Mutations in an antibody Fv directed at a bacterial DUF1311 domain-containing protein

Target, the DUF1311 domain-containing protein: MAIFSCLSLFGQSVSKHPIDVELDRCLQDSSGQSTAGMRECTYAAMDAWDDAMNKTYVELMMALSPASQDSLRQAQRAWLVFRDSQFALNDQVYMNDLNGTMYHVMASYANMDVVKRRAEELRNMMEIVKLK

Starting Fv: VH: EVQLVESGGGLVQPGGSLRLSCAASGFTVYSSAINWVRQAPGKGLEWVSYIFARFGIIYYADSVKGRFTISRDNAKNSLYLQMNSLRAEDTAVYYCARQLRYRHRIRVLDHWGQGTLVTVSS VL: DIQLTQSPSSLSASVGDRVTITCQASQDIVSYLNWYQQKPGKAPKLLIYDASTLHTGVPSRFSGSGSGTDFTFTISSLQPEDIATYYCQQSYLTWLVTFGGGTKVEIK

Folding the sequences together gives this model.
Amino acid sequence: MAIFSCLSLFGQSVSKHPIDVELDRCLQDSSGQSTAGMRECTYAAMDAWDDAMNKTYVELMMALSPASQDSLRQAQRAWLVFRDSQFALNDQVYMNDLNGTMYHVMASYANMDVVKRRAEELRNMMEIVKLK
Amino acid sequence: EVQLVESGGGLVQPGGSLRLSCAASGFTVYSSAINWVRQAPGKGLEWVSYIFARFGIIYYADSVKGRFTISRDNAKNSLYLQMNSLRAEDTAVYYCARQLRYRHRIRVLDHWGQGTLVTVSS
Amino acid sequence: DIQLTQSPSSLSASVGDRVTITCQASQDIVSYLNWYQQKPGKAPKLLIYDASTLHTGVPSRFSGSGSGTDFTFTISSLQPEDIATYYCQQSYLTWLVTFGGGTKVEIK
């Protein structure tokens, strides 16, 4: 059986985002010595991804036509509703349905990843808009 | 337990400079999102700047961009607001305030210092 | 930028009265609006975040409601210690923080 991943094809060209680098450093510091500390690091990184997402949203609003601004506004409002529902699901599964403090750390990571993915989506759109 | 104390305010002439300090206890400045907010006498609150030092994130209000600079001293668990080219409209009480951390909280300011008065008068 | 318009700019009411303050945003901010109390000579204090969630230790006579562009802050039974200026503040989709103009509440 052969396992072939996208990283194998493109590994040499991929670099970590500065927020991911600093999250890794937070987890390696004394702050990351406990499950409480790991959750703190992860939610701090989520706040950083939220800041990145908001910055890109403002950049997009400045670059888009009025009709596209309306569409982005509606999409982001819908995403915020999705985000809150997904947080509730993650918290319920990882913190209530599963037993153990490490699952609480996994909940925080899952929640951060929801925000990180949205930040990446908006950045990708902004990079395309810049090519025009 | 969580505490913020501003200092360094005073009287300064227009065009002058002043450095404000925000000393924190009960949490680390490096791993927290901190805001500067000011209030001119008899006026409302005006946001000035934001720093999330661990992630290298800094923003300034347009009214102060290019004149004000945030820095930090981790050993003293403190932030500084360097204010240059001061104008009469910069006269205000300056507060530092911590952003509530935890999950999906954004720009919620849960702890504030007592403020320090800056008077810019010719 | 998002503008916040508070109404009224000031009001005077009797102890026990229901007090209502409004905040209108220039664009849809979902529910990302916070309320602060500032007593004379003091720093602002967080009361309510995300439109309706009471911050820890805040008395239950304080409440908030609304979404989109129209938000309401209510004191169900005004107390003497509630003399203050109240500010709304948006926390939606921008690294810029915006405050409303404030509402001064006095006891007559």
């Amino acid at each position: 059986m052969a396992i072939f991943s996208c990283l194998s094809l493109f590994g040499q060209s991929v670099s970590k985002h500065p927020i991911d680098v600093e999250l890794d450093r937070c987890l390696q510091d004394s702050s990351g010595q406990s499950t409480a500390g790991m959750r703190e690091c992860t939610y701090a990184a989520m706040d950083a991804w939220d800041d990145a997402m908001n910055k890109t949203y403002v950049e997009l609003m400045m670059a888009l036509s009025p009709a596209s601004q309306d569409s982005l506004r509606q999409a982001q409002r819908a995403w915020l509703v999705f985000r809150d529902s997904q947080f509730a699901l993650n918290d319920q599964v990882y913190m209530n349905d599963l037993n153990g403090t490490m699952y609480h750390v996994m909940a925080s990571y899952a929640n951060m990843d929801v925000v990180k993915r949205r930040a990446e989506e908006l950045r990708n759109m902004m990079e395309i808009v810049k090519l025009k | 337990e969580v505490q913020l104390v501003e200092s360094g305010g005073g009287l300064v002439q227009p065009g002058g400079s002043l450095r404000l300090s925000c000393a924190a206890s009960g949490f680390t400045v490096y791993s927290s999102a901190i805001n500067w907010v000011r209030q001119a006498p008899g006026k409302g609150l005006e946001w000035v700047s934001y720093i999330f030092a661990r992630f290298g994130i800094i923003y300034y209000a347009d009214s102060v961009k290019g004149r004000f600079t945030i820095s930090r001293d981790n050993a003293k668990n403190s932030l500084y607001l360097q204010m240059n080219s001061l104008r009469a409209e910069d006269t205000a009480v300056y507060y530092c305030a911590r952003q509530l951390r935890y999950r999906h909280r954004i720009r919620v300011l849960d702890h504030w210092g007592q403020g320090t008065l800056v008077t810019v008068s010719s | 930028d998002i503008q916040l318009t508070q109404s009224p700019s000031s009001l005077s009411a009797s102890v026990g009265d229901r007090v209502t303050i409004t905040c209108q945003a220039s664009q849809d901010i979902v529910s990302y609006l916070n309320w602060y109390q500032q007593k004379p000579g003091k720093a602002p204090k967080l009361l309510i975040y995300d439109a309706s969630t009471l911050h820890t230790g805040v008395p239950s006579r304080f409440s908030g409601s609304g979404s989109g562009t129209d938000f309401t802050f209510t004191i169900s039974s005004l107390q003497p210690e509630d003399i203050a200026t109240y500010y709304c503040q948006q926390s939606y989709l921008t690294w810029l923080v915006t405050f409303g103009g404030g509402t001064k509440v006095e006891i007559k």

All structures and effects described here were predicted by computation, and none was measured in an experiment.

1. VL V30L (each chain numbered sequentially) left computed binding essentially unchanged. In CDR-L1, Val30 had rested against target Arg77, and the longer leucine kept this contact while also reaching target Leu80. The added nonpolar contact brought no evident benefit, so the starting Fv remained the current lead.

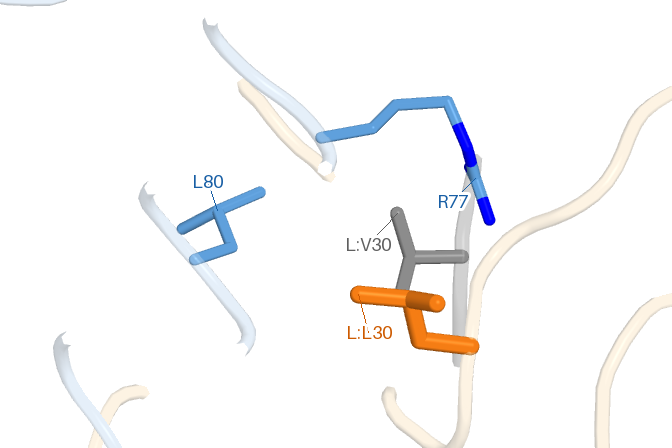
VL V30L beside target Arg77 and Leu80, with the old side chain in gray, the new one in orange and target residues in blue. Each close-up shows one of several predicted models, with close polar atoms joined by dashes; the description keeps to bonds found in a majority of the models.

2. The mutant combining VH Y30F and F55N with VL D28E and Y32W was a far poorer predicted binder and was dropped. It could not be placed reliably on the target, so only the original contacts offered clues. VH Phe55 in CDR-H2 had covered target Ile19, Glu22, Ala44, Ala45 and Ala48, a largely nonpolar patch ill suited to asparagine. VH Tyr30 and VL Tyr32 had hydrogen-bonded to target Arg25 and Arg83, respectively, and both replacements lacked the hydroxyl. VL D28E kept the charge that had paired with target Arg77 but lengthened the side chain. Any of these changes could have contributed.

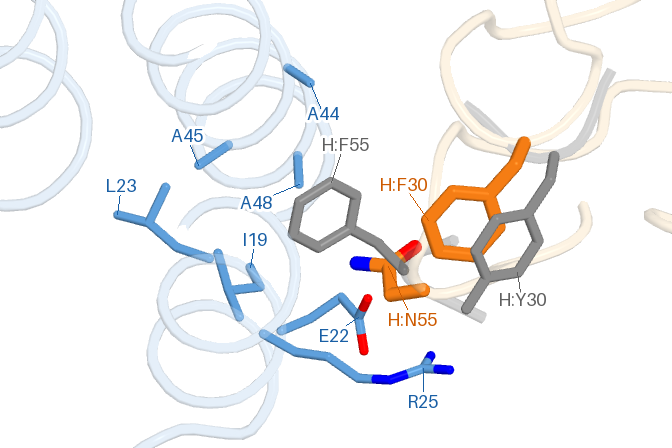
VH F55N and Y30F, superimposed on the earlier pose, near target Ile19, Glu22, Arg25, Ala44 and Ala48.

3. With VL L93D, computed binding went down. Leu93 in CDR-L3 had lain against target Tyr57 and Gln76, whereas aspartate found no stable partner, and VH Phe52 also lost its contact with target Ala48. A short, charged side chain, which is costly to remove from water, was probably a poor substitute for leucine's packing. Leu93 was retained.

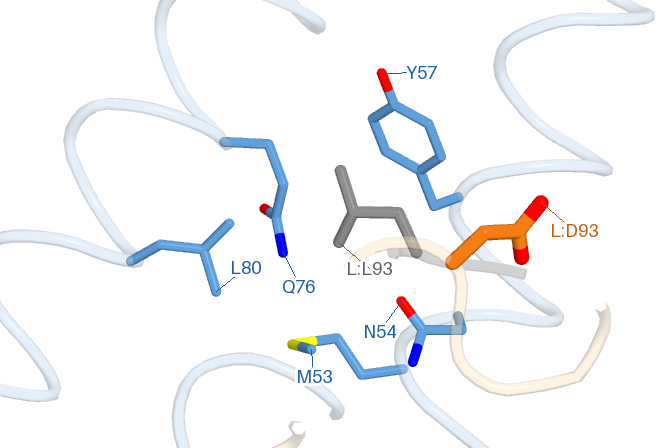
VL L93D with target Asn54, Tyr57, Gln76 and Leu80.

4. The predicted effect of VH I57W together with VH R101Y was strongly negative, and neither was kept. Ile57 in CDR-H2 had contacted target Ala48 and Asp51, and Arg101 in CDR-H3 had contacted target Ala44. The mutant yielded no dependable model of the complex. Two rigid aromatic groups may have been hard to fit against this helix, although their effects were not separated.

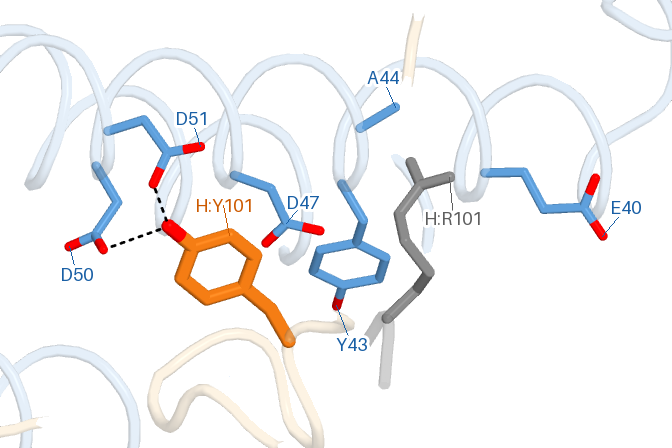
VH R101Y with target Glu40, Tyr43, Ala44 and Asp47.

5. VH R101N paired with VL W95A was expected to enhance affinity. Where VH Arg101 had leaned on target Ala44, asparagine packed against target Asp47 and hydrogen-bonded to it. In CDR-L3, replacing Trp95 removed its contact with target Lys55 and left an alanine that only grazed target Asn54. VH Tyr59 now met that lysine and bonded to the backbone of target Asp51, while VH His104 shifted from target Phe87 to Tyr43. The smaller side chains may have let the loops settle more favorably, but neither mutation could be credited alone. This mutant became the current lead.

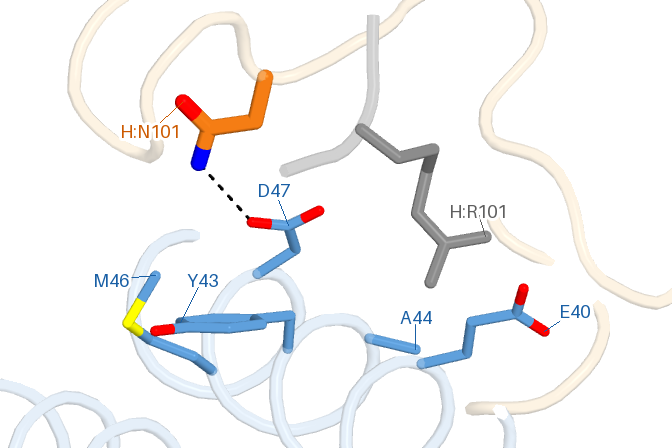
VH R101N with target Tyr43, Ala44, Met46 and Asp47.

6. Computed binding fell when VH I57T and N101S were combined with VL Y32M and Y92Q. VH Ser101 preserved the hydrogen bond to target Asp47, but VH Thr57 gave up most of isoleucine's packing on target Ala48 and Asp51. Both VL tyrosines had lain against target Leu80, which their replacements hardly reached, and the hydrogen bonds from VL Tyr32 to target Arg83 and Asp84 disappeared. VH Arg105 also lost its salt bridge to that aspartate. The interface had thinned in several places, and the mutant was set aside.

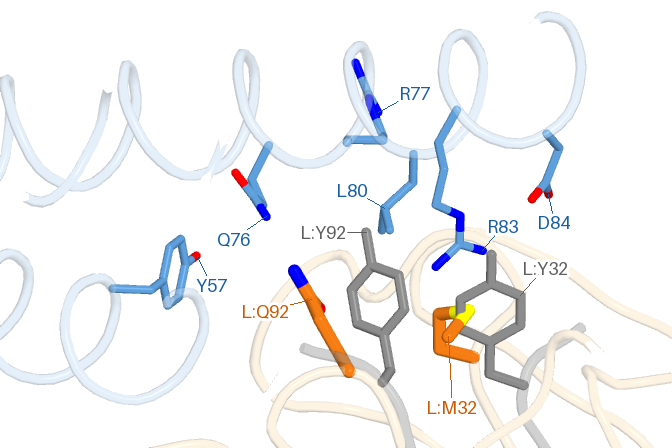
VL Y32M and Y92Q with target Arg77, Leu80, Arg83 and Asp84.

7. VH N101S alone gave a better predicted binder and was carried forward. Serine kept the hydrogen bond to target Asp47 without asparagine's packing. Its neighbor VH Tyr102 gained a backbone hydrogen bond to the same aspartate and contacts with target Met46 and Asp50. Meanwhile, VH His104 left target Tyr43 and Met46, and VH Arg105 no longer sat near the like charge of target Arg83. The compact serine apparently allowed a better arrangement of CDR-H3. The result also suggested that the loss in mutant 6 arose among its other three mutations.

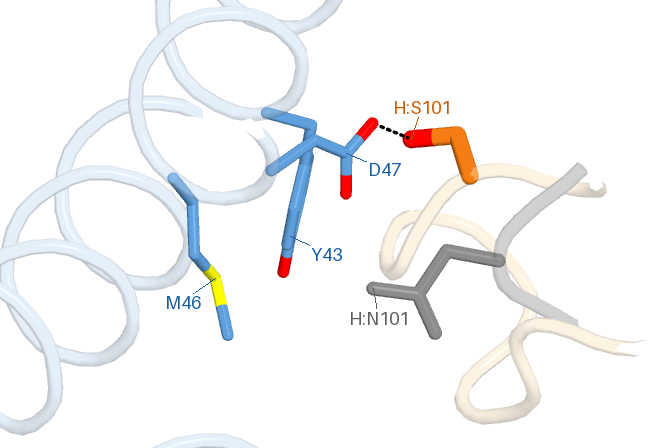
VH N101S with target Tyr43, Met46 and Asp47.

8. Adding VH A33R, F52Y and H104L with VL V30I had a positive predicted effect. In CDR-H1, Ala33 had made no lasting contact, whereas arginine formed a salt bridge with target Asp47. VH Tyr52 kept phenylalanine's packing on target Asp47 and Ala48 and added a hydrogen bond to the backbone of target Ala44. VH Leu104, replacing a disengaged histidine, nestled among target Met46, Asp47, Asp50, Arg83 and Phe87, where the methionine and phenylalanine offered nonpolar surface. VL Ile30 stayed on target Arg77 and exchanged target Val81 for Leu80. VH Tyr102 lost its contacts, but VH Arg103 and Arg105 gained salt bridges to target Asp91 and Asp84, respectively, and VL Tyr32 bonded to target Arg83. Charge pairing and packing plausibly both helped, though no mutation was isolated. All four entered the current lead.

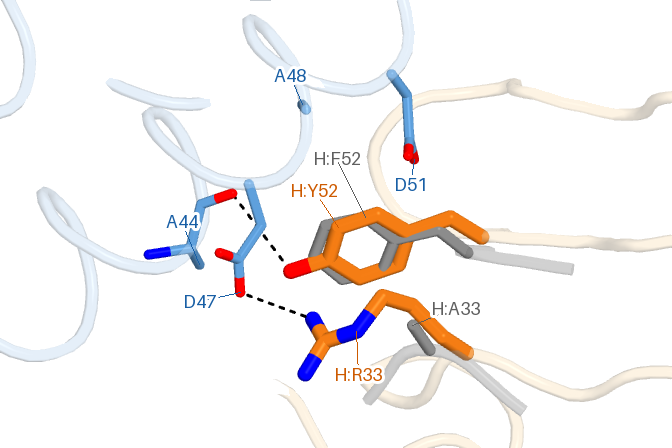
VH F52Y and A33R with target Ala44, Asp47, Ala48 and Asp51.

9. VH Y59W and R105Y, made with VL L93N and T94W, were expected to reduce affinity greatly. VH Trp59 still touched target Asp51 but lacked tyrosine's bond to its backbone and the contact with target Lys55. Neutral VH Tyr105 could not replace the salt bridge to target Asp84, and VL Asn93 lost leucine's contact with target Asn54. VH Leu104 also withdrew from target Met46, Asp47 and Asp50. New interactions, including VL Trp94 against target Tyr57 and a salt bridge from VH Arg33 to target Asp51, evidently did not compensate, and the mutant was discarded.

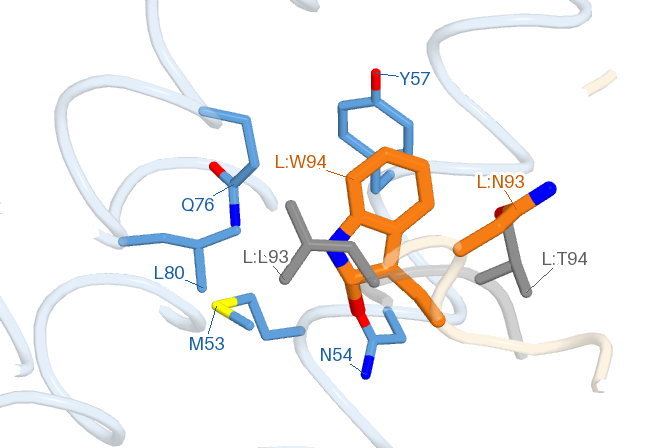
VL L93N and T94W with target Met53, Asn54, Tyr57 and Gln76.

10. The predicted effect of VL T94S plus L96M was neutral. In CDR-L3, Ser94 only skimmed the target, as threonine had. Met96 reached target Asn54, Lys55 and Val58, where leucine had made no stable contact, but the hydrogen bond from VH Ser101 to target Asp47 was lost. Gain and loss may have offset each other, and the current lead stood.

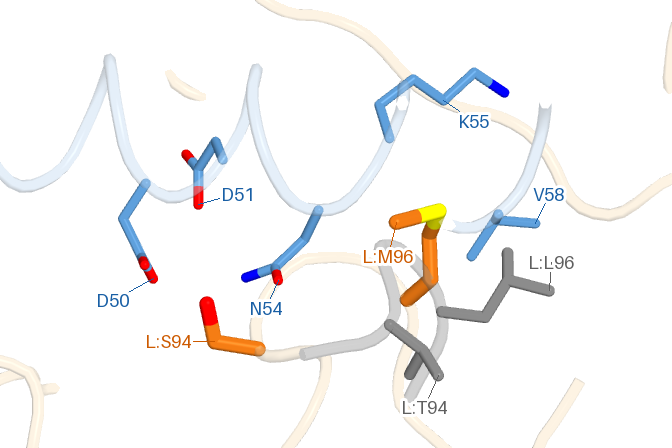
VL T94S and L96M, with the earlier Fv superimposed on the new pose, near target Asp51, Asn54, Lys55 and Val58.

11. Computed binding stayed about level for VH Y102L with VL L96M, and neither was adopted. Neither position engaged the target consistently before or after mutation, which fitted the outcome. The VL Met96 contacts of mutant 10 did not recur, suggesting that they were not a robust feature.

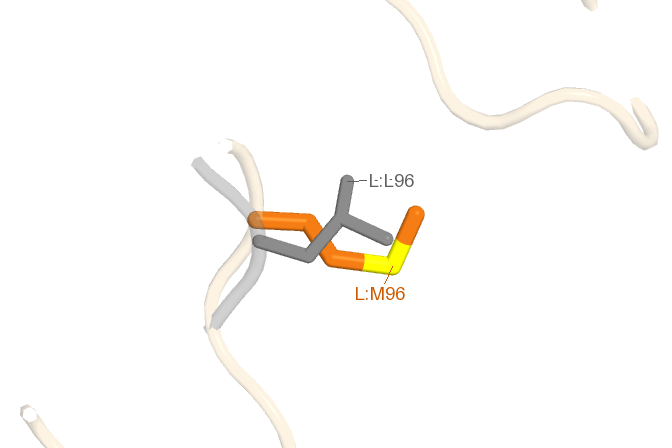
VL L96M, with no target residue near enough to be shown.

12. VH S101R with VL T94S produced a poorer predicted binder, which was not retained. Arginine traded serine's hydrogen bond to target Asp47 for a salt bridge to target Glu40. In the same loop, VH Arg103 lost its pairing with target Asp91, and VH Leu104 lost contact with target Arg83. VL Ser94 remained at the margin, near target Asn54 and Val58. Since it had been tolerated in mutant 10, the arginine was the likelier cause.

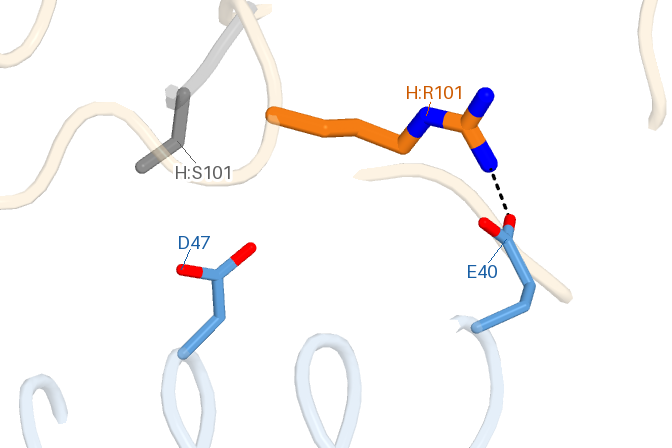
VH S101R with target Glu40 and Asp47.

13. For VH Y59M combined with VL Q27R, Y32L and Y92F, the predicted effect was negative. VH Met59 stayed against target Asp51 but lost the bond to its backbone and the contact with target Lys55. VL Leu32 could not reproduce tyrosine's hydrogen bonds to target Arg83 and Asp84. VL Arg27 touched target Arg73, as glutamine had, but brought two positive charges together. VL Phe92 kept target Leu80 and added Arg77, while VH Arg103 came away from target Tyr43. Lost hydrogen bonds and repulsion were plausible causes, and the current lead was unchanged.

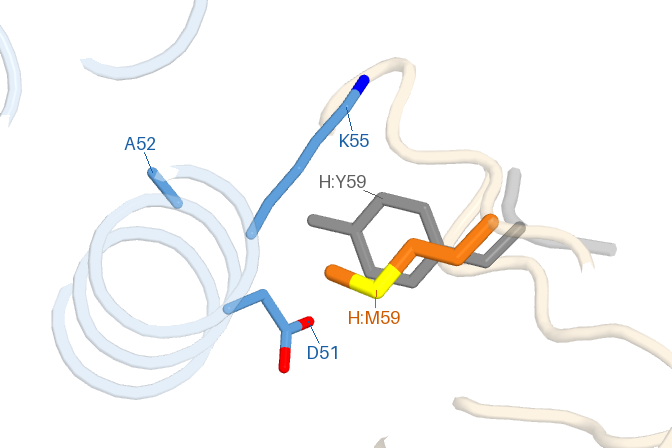
VH Y59M with target Asp51, Ala52 and Lys55.

14. With VH L104V and R105E, computed binding went down sharply, and the pair was rejected. No trustworthy binding pose emerged. In the current lead, VH Leu104 spanned two target helices, one bearing Met46 and the other Phe87, and the shorter valine might not have reached both. Glutamate at VH position 105 would have turned the salt bridge with target Asp84 into a repulsion. Either change or both could have been responsible.

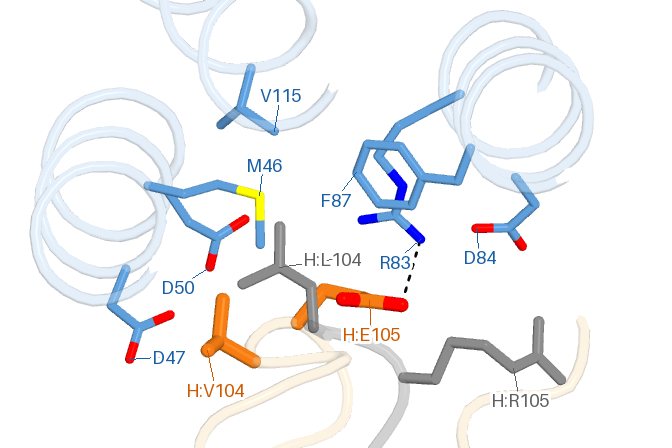
VH L104V and R105E with target Met46, Asp50, Arg83, Asp84 and Phe87.

15. On its own, VH S101R was expected to reduce affinity. Arginine again gave up target Asp47 for Glu40, forming both a salt bridge and a hydrogen bond to its backbone. VH Arg103 lost contact with target Tyr43, and VH Leu104 with target Asp47. As in mutant 12, the long side chain seemed to gain its own partner at the expense of its CDR-H3 neighbors, and serine was kept.

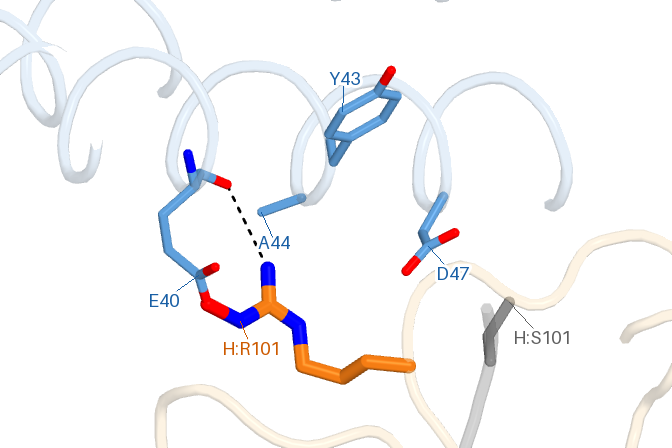
VH S101R with target Glu40, Tyr43, Ala44 and Asp47.

The best design overall was mutant 8, a far better predicted binder than the starting Fv, with a confidently modelled interface. It carried VH A33R, F52Y, R101S and H104L, and VL V30I and W95A.

Final Fv: VH: EVQLVESGGGLVQPGGSLRLSCAASGFTVYSSRINWVRQAPGKGLEWVSYIYARFGIIYYADSVKGRFTISRDNAKNSLYLQMNSLRAEDTAVYYCARQLSYRLRIRVLDHWGQGTLVTVSS VL: DIQLTQSPSSLSASVGDRVTITCQASQDIISYLNWYQQKPGKAPKLLIYDASTLHTGVPSRFSGSGSGTDFTFTISSLQPEDIATYYCQQSYLTALVTFGGGTKVEIK

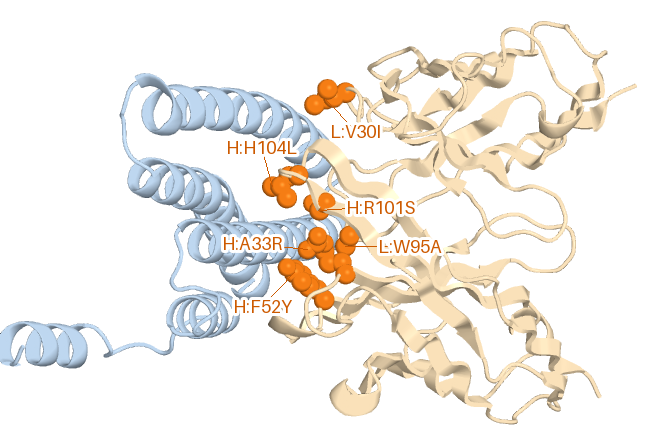
The final complex, with the target in pale blue, the Fv in pale orange and side chains that differ from the start as orange spheres.

Taken together, the predictions favored positive charges and hydrogen-bond donors facing the target's acidic helical surface. VH Arg33, Arg54, Arg103 and Arg105 paired with target Asp47, Glu22, Asp91 and Asp84, respectively, and VH Arg107 with target Asp50 and Asp51. Tyrosines at VH positions 50, 52 and 59 and VL position 32 supplied hydrogen bonds. Nonpolar side chains were favored at VH positions 55 and 57, over the patch around target Ala48, and at VH position 104, between target Met46 and Phe87. At the basic edge of the site, VL Asp28 paired with target Arg77, while VL Ile30 and Tyr92 covered target Leu80.

Single mutations gave the clearest predicted preferences: a small hydrogen-bonding serine at VH position 101, facing target Asp47, and leucine over aspartate at VL position 93. The predictions argued against arginine at VH position 101 despite its extra salt bridge. Less directly, through combined mutants, they also disfavored replacing VH Tyr59, VH Arg105 or VL Tyr32, shrinking the nonpolar anchors or making them polar, and placing like charges beside target Arg73 or Asp84.